The binder covers a patch of a gammaproteobacterial metallopeptidase made mostly of loop, bordered by a short strand and part of a helix. This surface offers exposed backbone for hydrogen bonding, aromatic and aliphatic side chains to pack against, and several charged groups.

Target sequence: MIAQLTAEQEQLVIDETARYIQLANSLLSTDYQVIPVKFDLTGHTIGMYKRSREQILIRYNALIFSKYFKQNLQQTVPHEVAHYIIDKQFSKKKVLPHGPEWRAMMQQFGAKASRTAQYDLSDIPKRRYSTVPYRCDCQTHQLGVRRHNKVVQRKTNYFCRQCGELLKAV

Starting design, an 86-residue minibinder: NDDDGVLSIDEVAKALKAYFRFLVRQGRRLKGRDRRAARRYIRRYRRLKRRFDANEGNVAAQTRILERMVRLNKRFFRRLMRAAAQ

Here is the predicted structure of the unmutated complex.
Amino acid sequence: MIAQLTAEQEQLVIDETARYIQLANSLLSTDYQVIPVKFDLTGHTIGMYKRSREQILIRYNALIFSKYFKQNLQQTVPHEVAHYIIDKQFSKKKVLPHGPEWRAMMQQFGAKASRTAQYDLSDIPKRRYSTVPYRCDCQTHQLGVRRHNKVVQRKTNYFCRQCGELLKAV
Amino acid sequence: NDDDGVLSIDEVAKALKAYFRFLVRQGRRLKGRDRRAARRYIRRYRRLKRRFDANEGNVAAQTRILERMVRLNKRFFRRLMRAAAQ
Repeated sequence: MIAQLTAEQEQLVIDETARYIQLANSLLSTDYQVIPVKFDLTGHTIGMYKRSREQILIRYNALIFSKYFKQNLQQTVPHEVAHYIIDKQFSKKKVLPHGPEWRAMMQQFGAKASRTAQYDLSDIPKRRYSTVPYRCDCQTHQLGVRRHNKVVQRKTNYFCRQCGELLKAV
Repeated sequence: NDDDGVLSIDEVAKALKAYFRFLVRQGRRLKGRDRRAARRYIRRYRRLKRRFDANEGNVAAQTRILERMVRLNKRFFRRLMRAAAQ
């Protein structure tokens, strides 16, 4: 059983997230706000910068952070902050999520610009129990059953954020 | 992956509108044949946008139109990149 993140560990992650945002502000001479952090991701997604109409925040996976705390603090935290900063810098433009702009930001943070972490997640429950695979030309996405049912019922369709193509069930 | 990576029909339409405005601004810097291509792109995009709006509630039609708009934007973006490399 993987131990829960302690309140002290959560605060360290929150503080490190804020520190990278302020580092970016110093490097770029900007004044971007420190945004909320939540530890509400499940499955095998490690972290996520989320911007929607209703909220802007960074979400982390508490179980994965507990298992690989130091590595996530050093790599995942700057990874997600870099997405936030690039989104603010290019807010009216579409740039690749892990493109040259993001890689440059990671380098200025002193963090490795790796797209993937090589973690053993075999002991962490996957969300795939409630997801269905969908594909575009560039990757496979896992859609929740709710979204999948809407597609089957012809109530909507979904597109890949990265390449813009229609997602089709595998 | 560090985001959900998935856009709804409405989210794509909003993103394409913002991207269209960006591509139009970049296209103003083009000359000659490339500038003519930029004007064709604008006309084609606007025609597709009108068709998209006219098909509210028709998921299949709006999906096909969005696919066309995405392809159109990608083609014109590639032209911008070629012109910038000259």

All structures and binding effects described here came from computation, and only experiments could confirm them.

At the start, the binder's N-terminal loop made backbone hydrogen bonds with target Phe159 and Arg161. Binder helices 1 and 3 both met Phe159, and helix 3 ran along the target loop from Lys155 to Leu166. Throughout, residues numbered up to 86 are the binder's, and those with higher numbers are the target's.

Trial 1 put threonine in place of Leu7 and lysine in place of Ser8, both in the binder's loop. Leu7 had paired its backbone with target Phe159 and leaned on Arg161, while Ser8 had rested against Tyr158. Predicted binding was much weaker. The variant could not be placed reliably on the target, leaving no contacts to explain the loss.

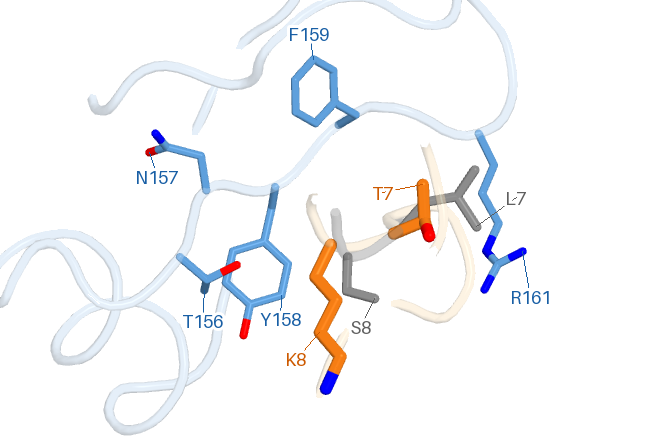
Threonine in place of Leu7 and lysine in place of Ser8 near target Tyr158, Phe159 and Arg161, with old side chains gray, new ones orange and target residues blue. In every panel, a dashed line is a polar contact in that particular model; the text goes by what most predictions agree on, which may be fewer bonds.

Trial 2 returned to the starting design with tyrosine in place of Leu7, beside Phe159 and Arg161, and arginine in place of Tyr19, a helix 1 residue without lasting target contact. This variant was predicted to bind more tightly and became the best design so far. Tyr7 kept the backbone bond and lay against both Phe159 and Arg161. Arg161 also gained a backbone hydrogen bond from Val6 and a salt bridge with Glu11, while Val6 left Arg147 and Ser8 eased off Tyr158. The aromatic ring may have seated the loop better, though an indirect effect of Arg19 could not be excluded.

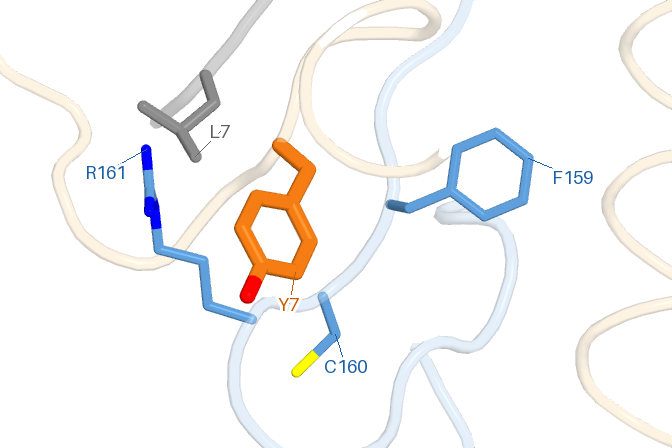
Tyrosine in place of Leu7, with target Phe159, Cys160 and Arg161.

In trial 3, helix 3 received valine in place of Thr63 and threonine in place of Val70. Thr63 had hydrogen-bonded to target Asn157 and touched Leu166, and Val70 had covered Gly164. The result was far weaker predicted binding, with no dependable binding geometry. Valine resembles threonine in shape but lacks its hydroxyl, so the pair plausibly removed a useful hydrogen bond while adding polarity at a nonpolar contact.

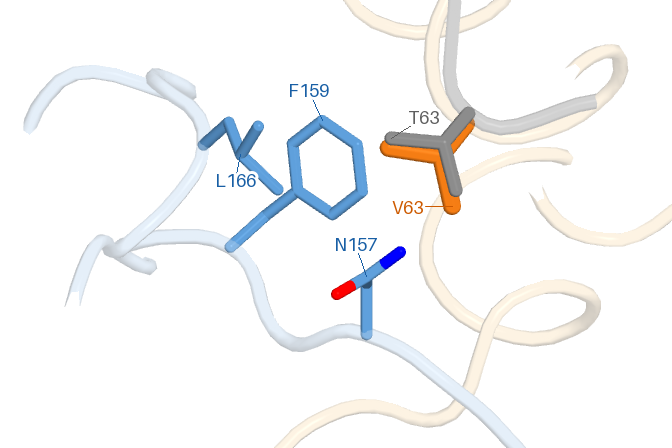
Valine in place of Thr63, overlaid on the earlier pose beside target Asn157, Phe159 and Leu166.

Trial 4 combined glycine in place of Ser8, leucine in place of Val12 and alanine in place of Lys14. Ser8 had only grazed Asn157 and Tyr158; in helix 1, Val12 had touched Phe159 and Lys14 had no regular target partner. Predicted binding was stronger, and all three substitutions were carried forward. Leu12 still met Phe159, and Thr63 now packed there instead of on Asn157, keeping its hydrogen bond. Val6 picked up Leu143, while Tyr7 stopped packing against Phe159. A longer leucine and a more flexible loop may have improved the fit, but their contributions were not separated.

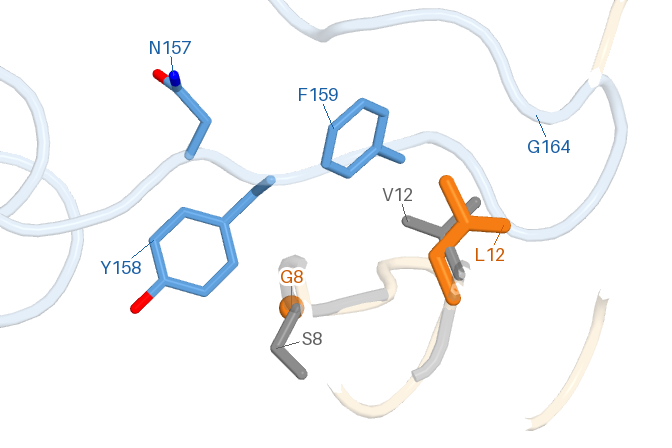
Glycine in place of Ser8 and leucine in place of Val12, with target Asn157, Tyr158, Phe159 and Gly164.

Trial 5 introduced phenylalanine in place of Tyr7, which lay against Arg161, and tyrosine in place of Lys74, which hydrogen-bonded from helix 3 to the backbone of Cys163. The variant was predicted to bind more weakly than the trial 4 design. Phe7 preserved the contacts of tyrosine, whereas Tyr74 made no persistent contact, so the lost lysine bond seemed the likelier cause.

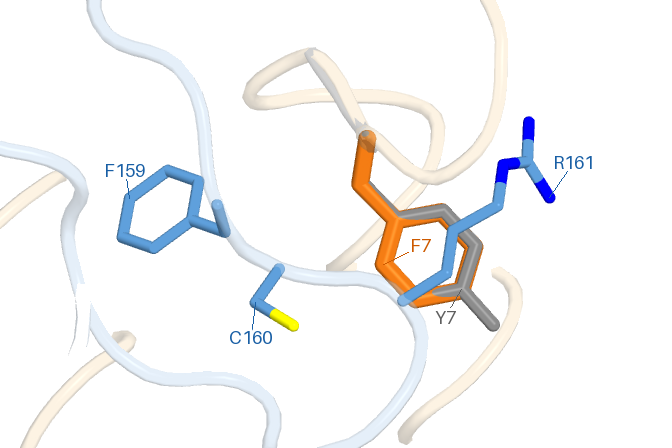
Phenylalanine in place of Tyr7, with target Phe159, Cys160 and Arg161.

Valine in place of Gly8 and alanine in place of Val70 made up trial 6. Gly8 had brushed Asn157 through Phe159, and Val70 had sat on Gly164. Predicted binding became much weaker. Val8 packed against Tyr158, and Tyr7 and Ile9 against Phe159, but Ala70 no longer reached the target. Glu67 also lost Leu166, Lys74 lost Cys163 and Val6 lost Leu143. Shortening residue 70 may have loosened helix 3, and the branched valine may have constrained the loop.

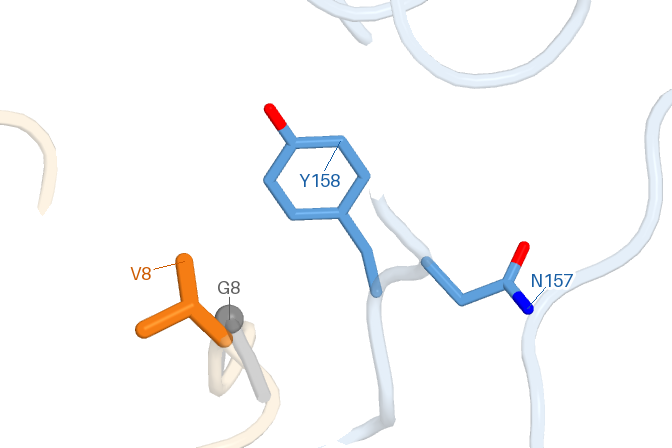
Valine in place of Gly8, with target Asn157 and Tyr158.

Trial 7 used asparagine in place of Asp3, tryptophan in place of Tyr7 and glutamine in place of Glu67. Asp3, in the loop, had held Arg147 through a salt bridge, packing and a backbone hydrogen bond; Tyr7 had touched Arg161, and Glu67 Leu166. Predicted binding was essentially unchanged, and the substitutions were not kept. Trp7 and Gln67 reproduced the old contacts, while Asn3 merely skimmed Arg161. Asp2 gained a backbone bond to Arg161, Glu11 lost its salt bridge and Val6 left Tyr158. Unless gains masked the cost, the Asp3 salt bridge was dispensable.

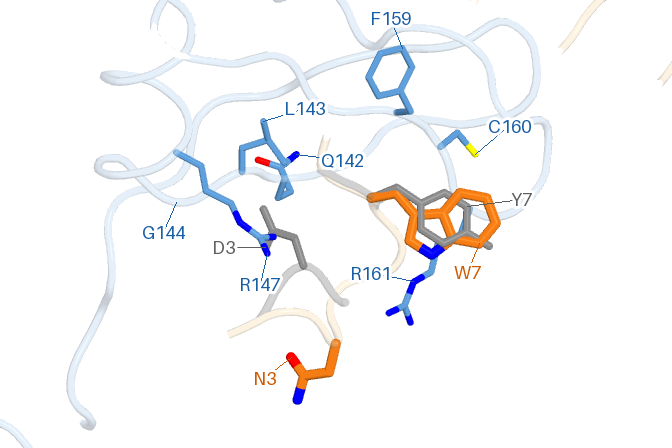
Tryptophan in place of Tyr7 and asparagine in place of Asp3, with target residues including Arg147, Phe159 and Arg161.

Trial 8 placed valine in place of Ile9, which touched Thr156 from helix 1, and valine in place of Leu66, which touched Phe159 from helix 3. This pair was predicted to bind far more weakly. Val66 still met Phe159, while Val9 packed on Asn157 and Phe159 and formed a backbone bond with Asn157. These contacts did not explain the loss, although valine's shorter reach and poorer helix-forming tendency might have contributed.

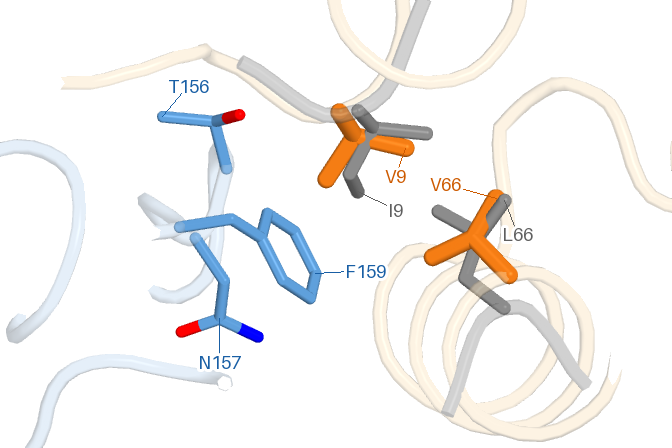
Valine in place of both Ile9 and Leu66, with target Thr156, Asn157 and Phe159.

Trial 9 brought glycine in place of Asp3, alanine in place of Val6 and tyrosine in place of Val70. Asp3 had paired with Arg147, Val70 had covered Gly164, and Val6 had nestled among His141, Leu143, Tyr158 and Leu167. Predicted binding was weaker, and the binder shifted. Gly3 lost contact, though Asp2 took over the salt bridge, and Ala6 made only backbone hydrogen bonds. Tyr70 bonded to the backbone of Gln162 and lay on Cys163 and Gly164, but Glu67 and Lys74 lost their partners. Vacating the Val6 pocket and crowding helix 3 were both plausible costs.

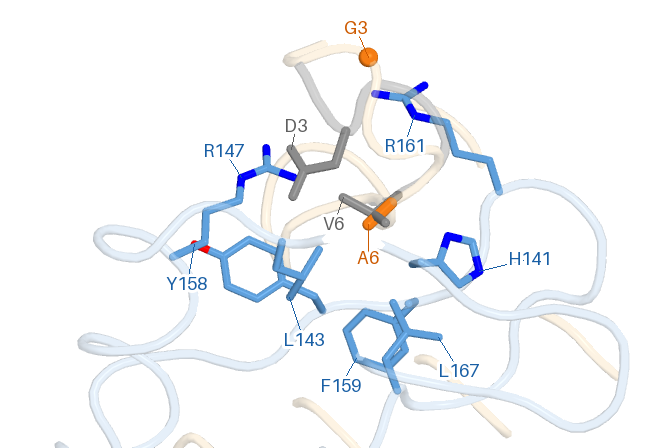
Alanine in place of Val6 and glycine in place of Asp3, with target residues including His141, Leu143, Arg147 and Tyr158.

In trial 10, the substitutions were lysine in place of Gly5, whose backbone paired with that of Arg161, and leucine in place of Thr63, the hydrogen-bonding partner of Asn157. Much weaker binding was predicted, and no trustworthy arrangement of the complex emerged. As in trial 3, position 63 had lost its hydroxyl, which suggested that the group mattered, although neither trial changed it alone.

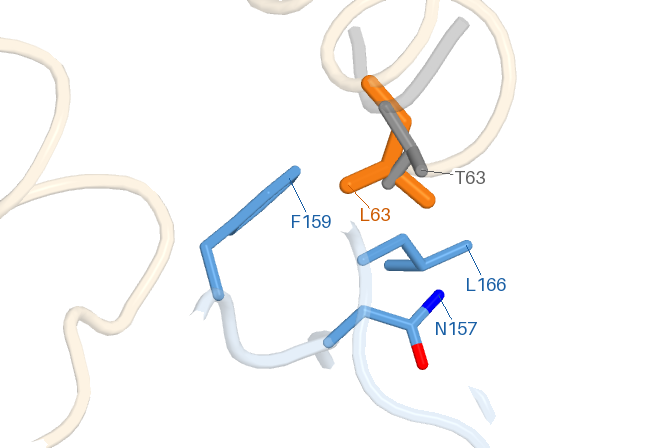
Leucine in place of Thr63, with target Asn157, Phe159 and Leu166.

Trial 11 had glutamate in place of Val6, isoleucine in place of Leu12 and leucine in place of Glu67. The old residues had contacted the pocket around Leu143, the Phe159 ring and Leu166, respectively. The variant was predicted to bind more weakly. In a shifted pose, Glu6 stayed in the pocket, hydrogen-bonded to His141 and formed a salt bridge with Arg147. Ile12 added Gly164, Leu67 added Phe159 and Glu165, and Arg71 paired with Glu165. The cost of stripping water from a carboxylate in a largely nonpolar pocket may have outweighed these additions.

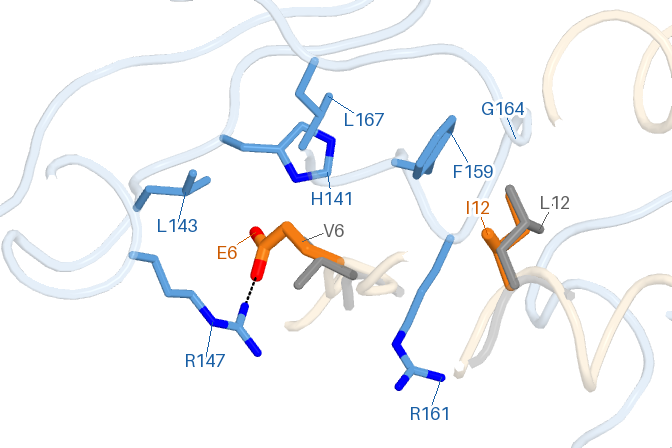
Glutamate in place of Val6 and isoleucine in place of Leu12 near target His141, Leu143, Arg147 and Phe159, with the old binder overlaid on the new pose.

Trial 12 put glutamate in place of Asp3, the partner of Arg147, and methionine in place of Leu66, which rested on Phe159. Predicted binding weakened. Glu3 kept the charge but held no target residue, and Met66 remained on Phe159. Tyr7 and Ile9 moved onto that ring as Thr63 left it, and Val6 lost Leu143. Since trial 7 had tolerated losing Asp3, disturbed packing around methionine seemed the better explanation.

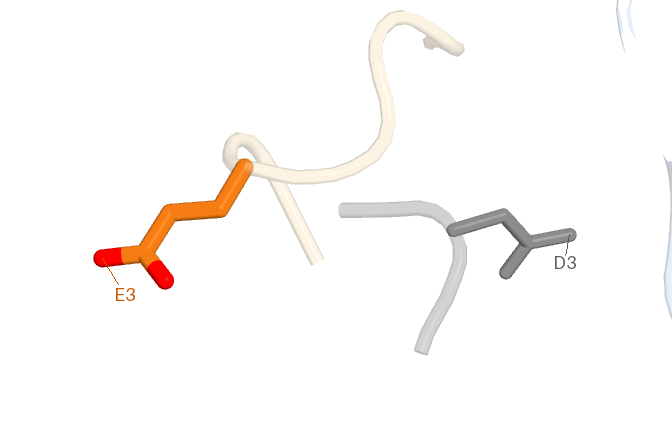
Glutamate in place of Asp3, with the old binder overlaid on the new pose and no target residue near enough to draw.

Trial 13 combined glutamate in place of Asp4, leucine in place of Val6 and glycine in place of Glu11. Asp4 had made a backbone hydrogen bond to Arg161, Glu11 had formed a salt bridge with it, and Val6 had filled its pocket. The outcome was weaker predicted binding. Glu4 only grazed His141, and Gly11 was out of contact. Leu6 touched His141, Leu143 and Arg147 but missed Tyr158 and Leu167. A looser hold on Arg161 or a poorer pocket fit could each have been responsible.

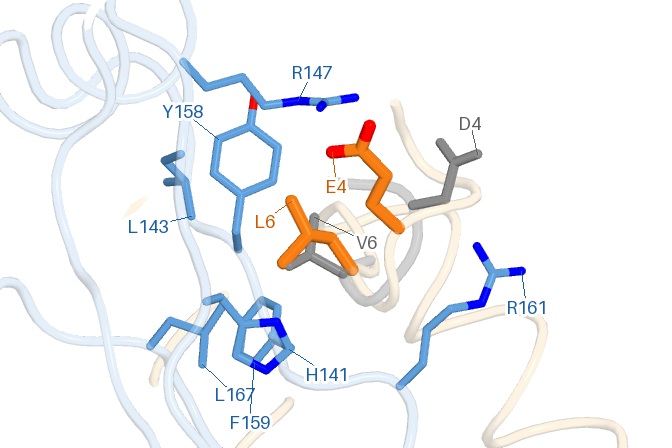
Leucine in place of Val6 and glutamate in place of Asp4, with target residues including His141, Leu143, Arg147 and Arg161.

Glutamine in place of Asp3 and tyrosine in place of Leu66 formed trial 14, again changing the partners of Arg147 and Phe159. This variant was predicted to bind much more weakly. Gln3 found no stable contact, while Tyr66 stretched across Phe159 to hydrogen-bond with the backbone of Gly164. The binder moved, Val70 lost Gly164 and Lys74 lost Cys163. The large ring probably displaced helix 3, and together with trials 8 and 12 this suggested that the site suited leucine's particular shape.

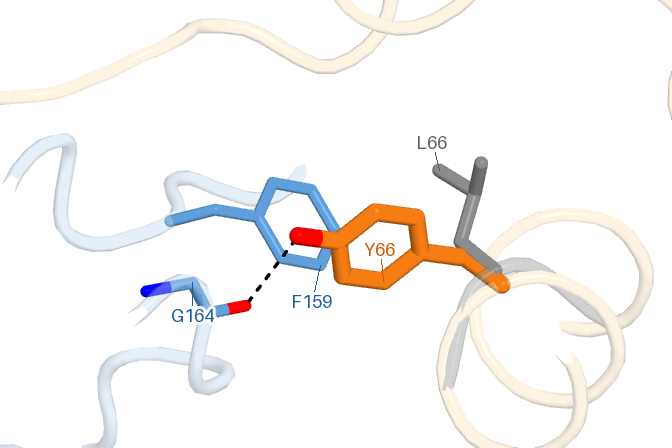
Tyrosine in place of Leu66 beside target Phe159 and Gly164, with the old binder overlaid on the new pose.

Trial 15 introduced asparagine in place of Asp3, aspartate in place of Gly5 and lysine in place of Met81. Asp3 had engaged Arg147, Gly5 had offered only its backbone to Arg161, and Met81 in helix 3 had no consistent target contact. Predicted binding was stronger, and this variant replaced the trial 4 design as the best design so far. Asp5 kept the backbone bond while packing against and hydrogen-bonding to His141. Asn3 just brushed Gln142 and Arg147, and Lys81 stayed off the interface. The His141 interaction was the likeliest source of the gain, though it was not tested alone.

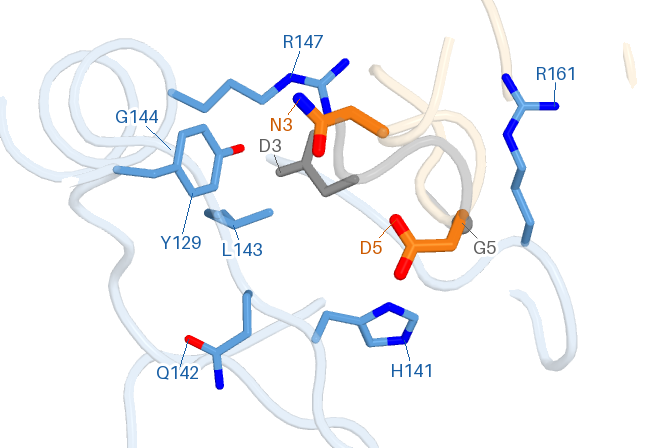
Aspartate in place of Gly5 and asparagine in place of Asp3, with target residues including His141, Gln142, Arg147 and Arg161.

Trial 16 put isoleucine in place of Asn3, tyrosine in place of Asp5 and alanine in place of Gly8. Asp5 had bonded to His141 and Arg161, while the other two had touched the target only lightly. Predicted binding was far weaker. The binder repositioned, with Ile3 on Gln142, Ala8 on Tyr158 and Tyr5 on Arg161. The hydrogen bonds of position 5 disappeared, as did that of Asp4, and the new packing apparently could not replace them.

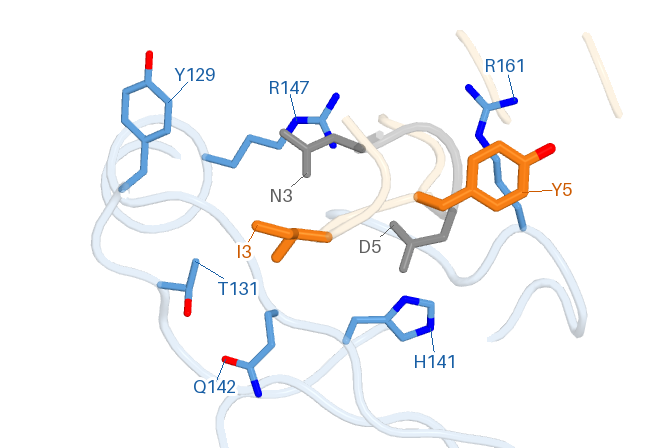
Tyrosine in place of Asp5 and isoleucine in place of Asn3, with target residues including His141, Gln142, Arg147 and Arg161.

The best design overall came from trial 15 and was predicted to bind far more tightly than the starting design. It carried Tyr7 and Arg19 from trial 2, Gly8, Leu12 and Ala14 from trial 4, and Asn3, Asp5 and Lys81 from trial 15.

Final sequence: NDNDDVYGIDELAAALKARFRFLVRQGRRLKGRDRRAARRYIRRYRRLKRRFDANEGNVAAQTRILERMVRLNKRFFRRLKRAAAQ

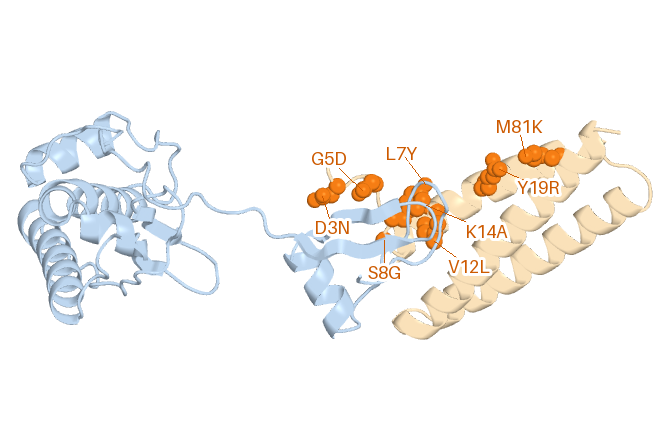
The whole final complex, with the target pale blue, the binder pale orange and side chains that differ from the start as orange spheres.

The predictions favored a binder whose loop hydrogen-bonded along target Phe159 and Arg161 through positions 4 to 7. The preferred side chains were aspartate at 5 to engage His141, a compact nonpolar valine at 6 for the pocket of His141, Leu143, Tyr158 and Leu167, an aromatic residue at 7 against Arg161, and glycine at 8. From the helices, they favored leucines at 12 and 66 against Phe159, threonine at 63 bonding to Asn157, valine at 70 over Gly164 and lysine at 74 reaching the backbone of Cys163. Glu11, Val59 and Glu67 completed the interface.

Because substitutions always came in groups, each preference remained an inference. The predictions argued against removing the hydroxyl at 63, reshaping 66 or 70, shrinking, enlarging or charging 6, and giving up the loop's hydrogen bonds for bulk. Added contacts often accompanied weaker predicted binding, especially when the binder moved to make them.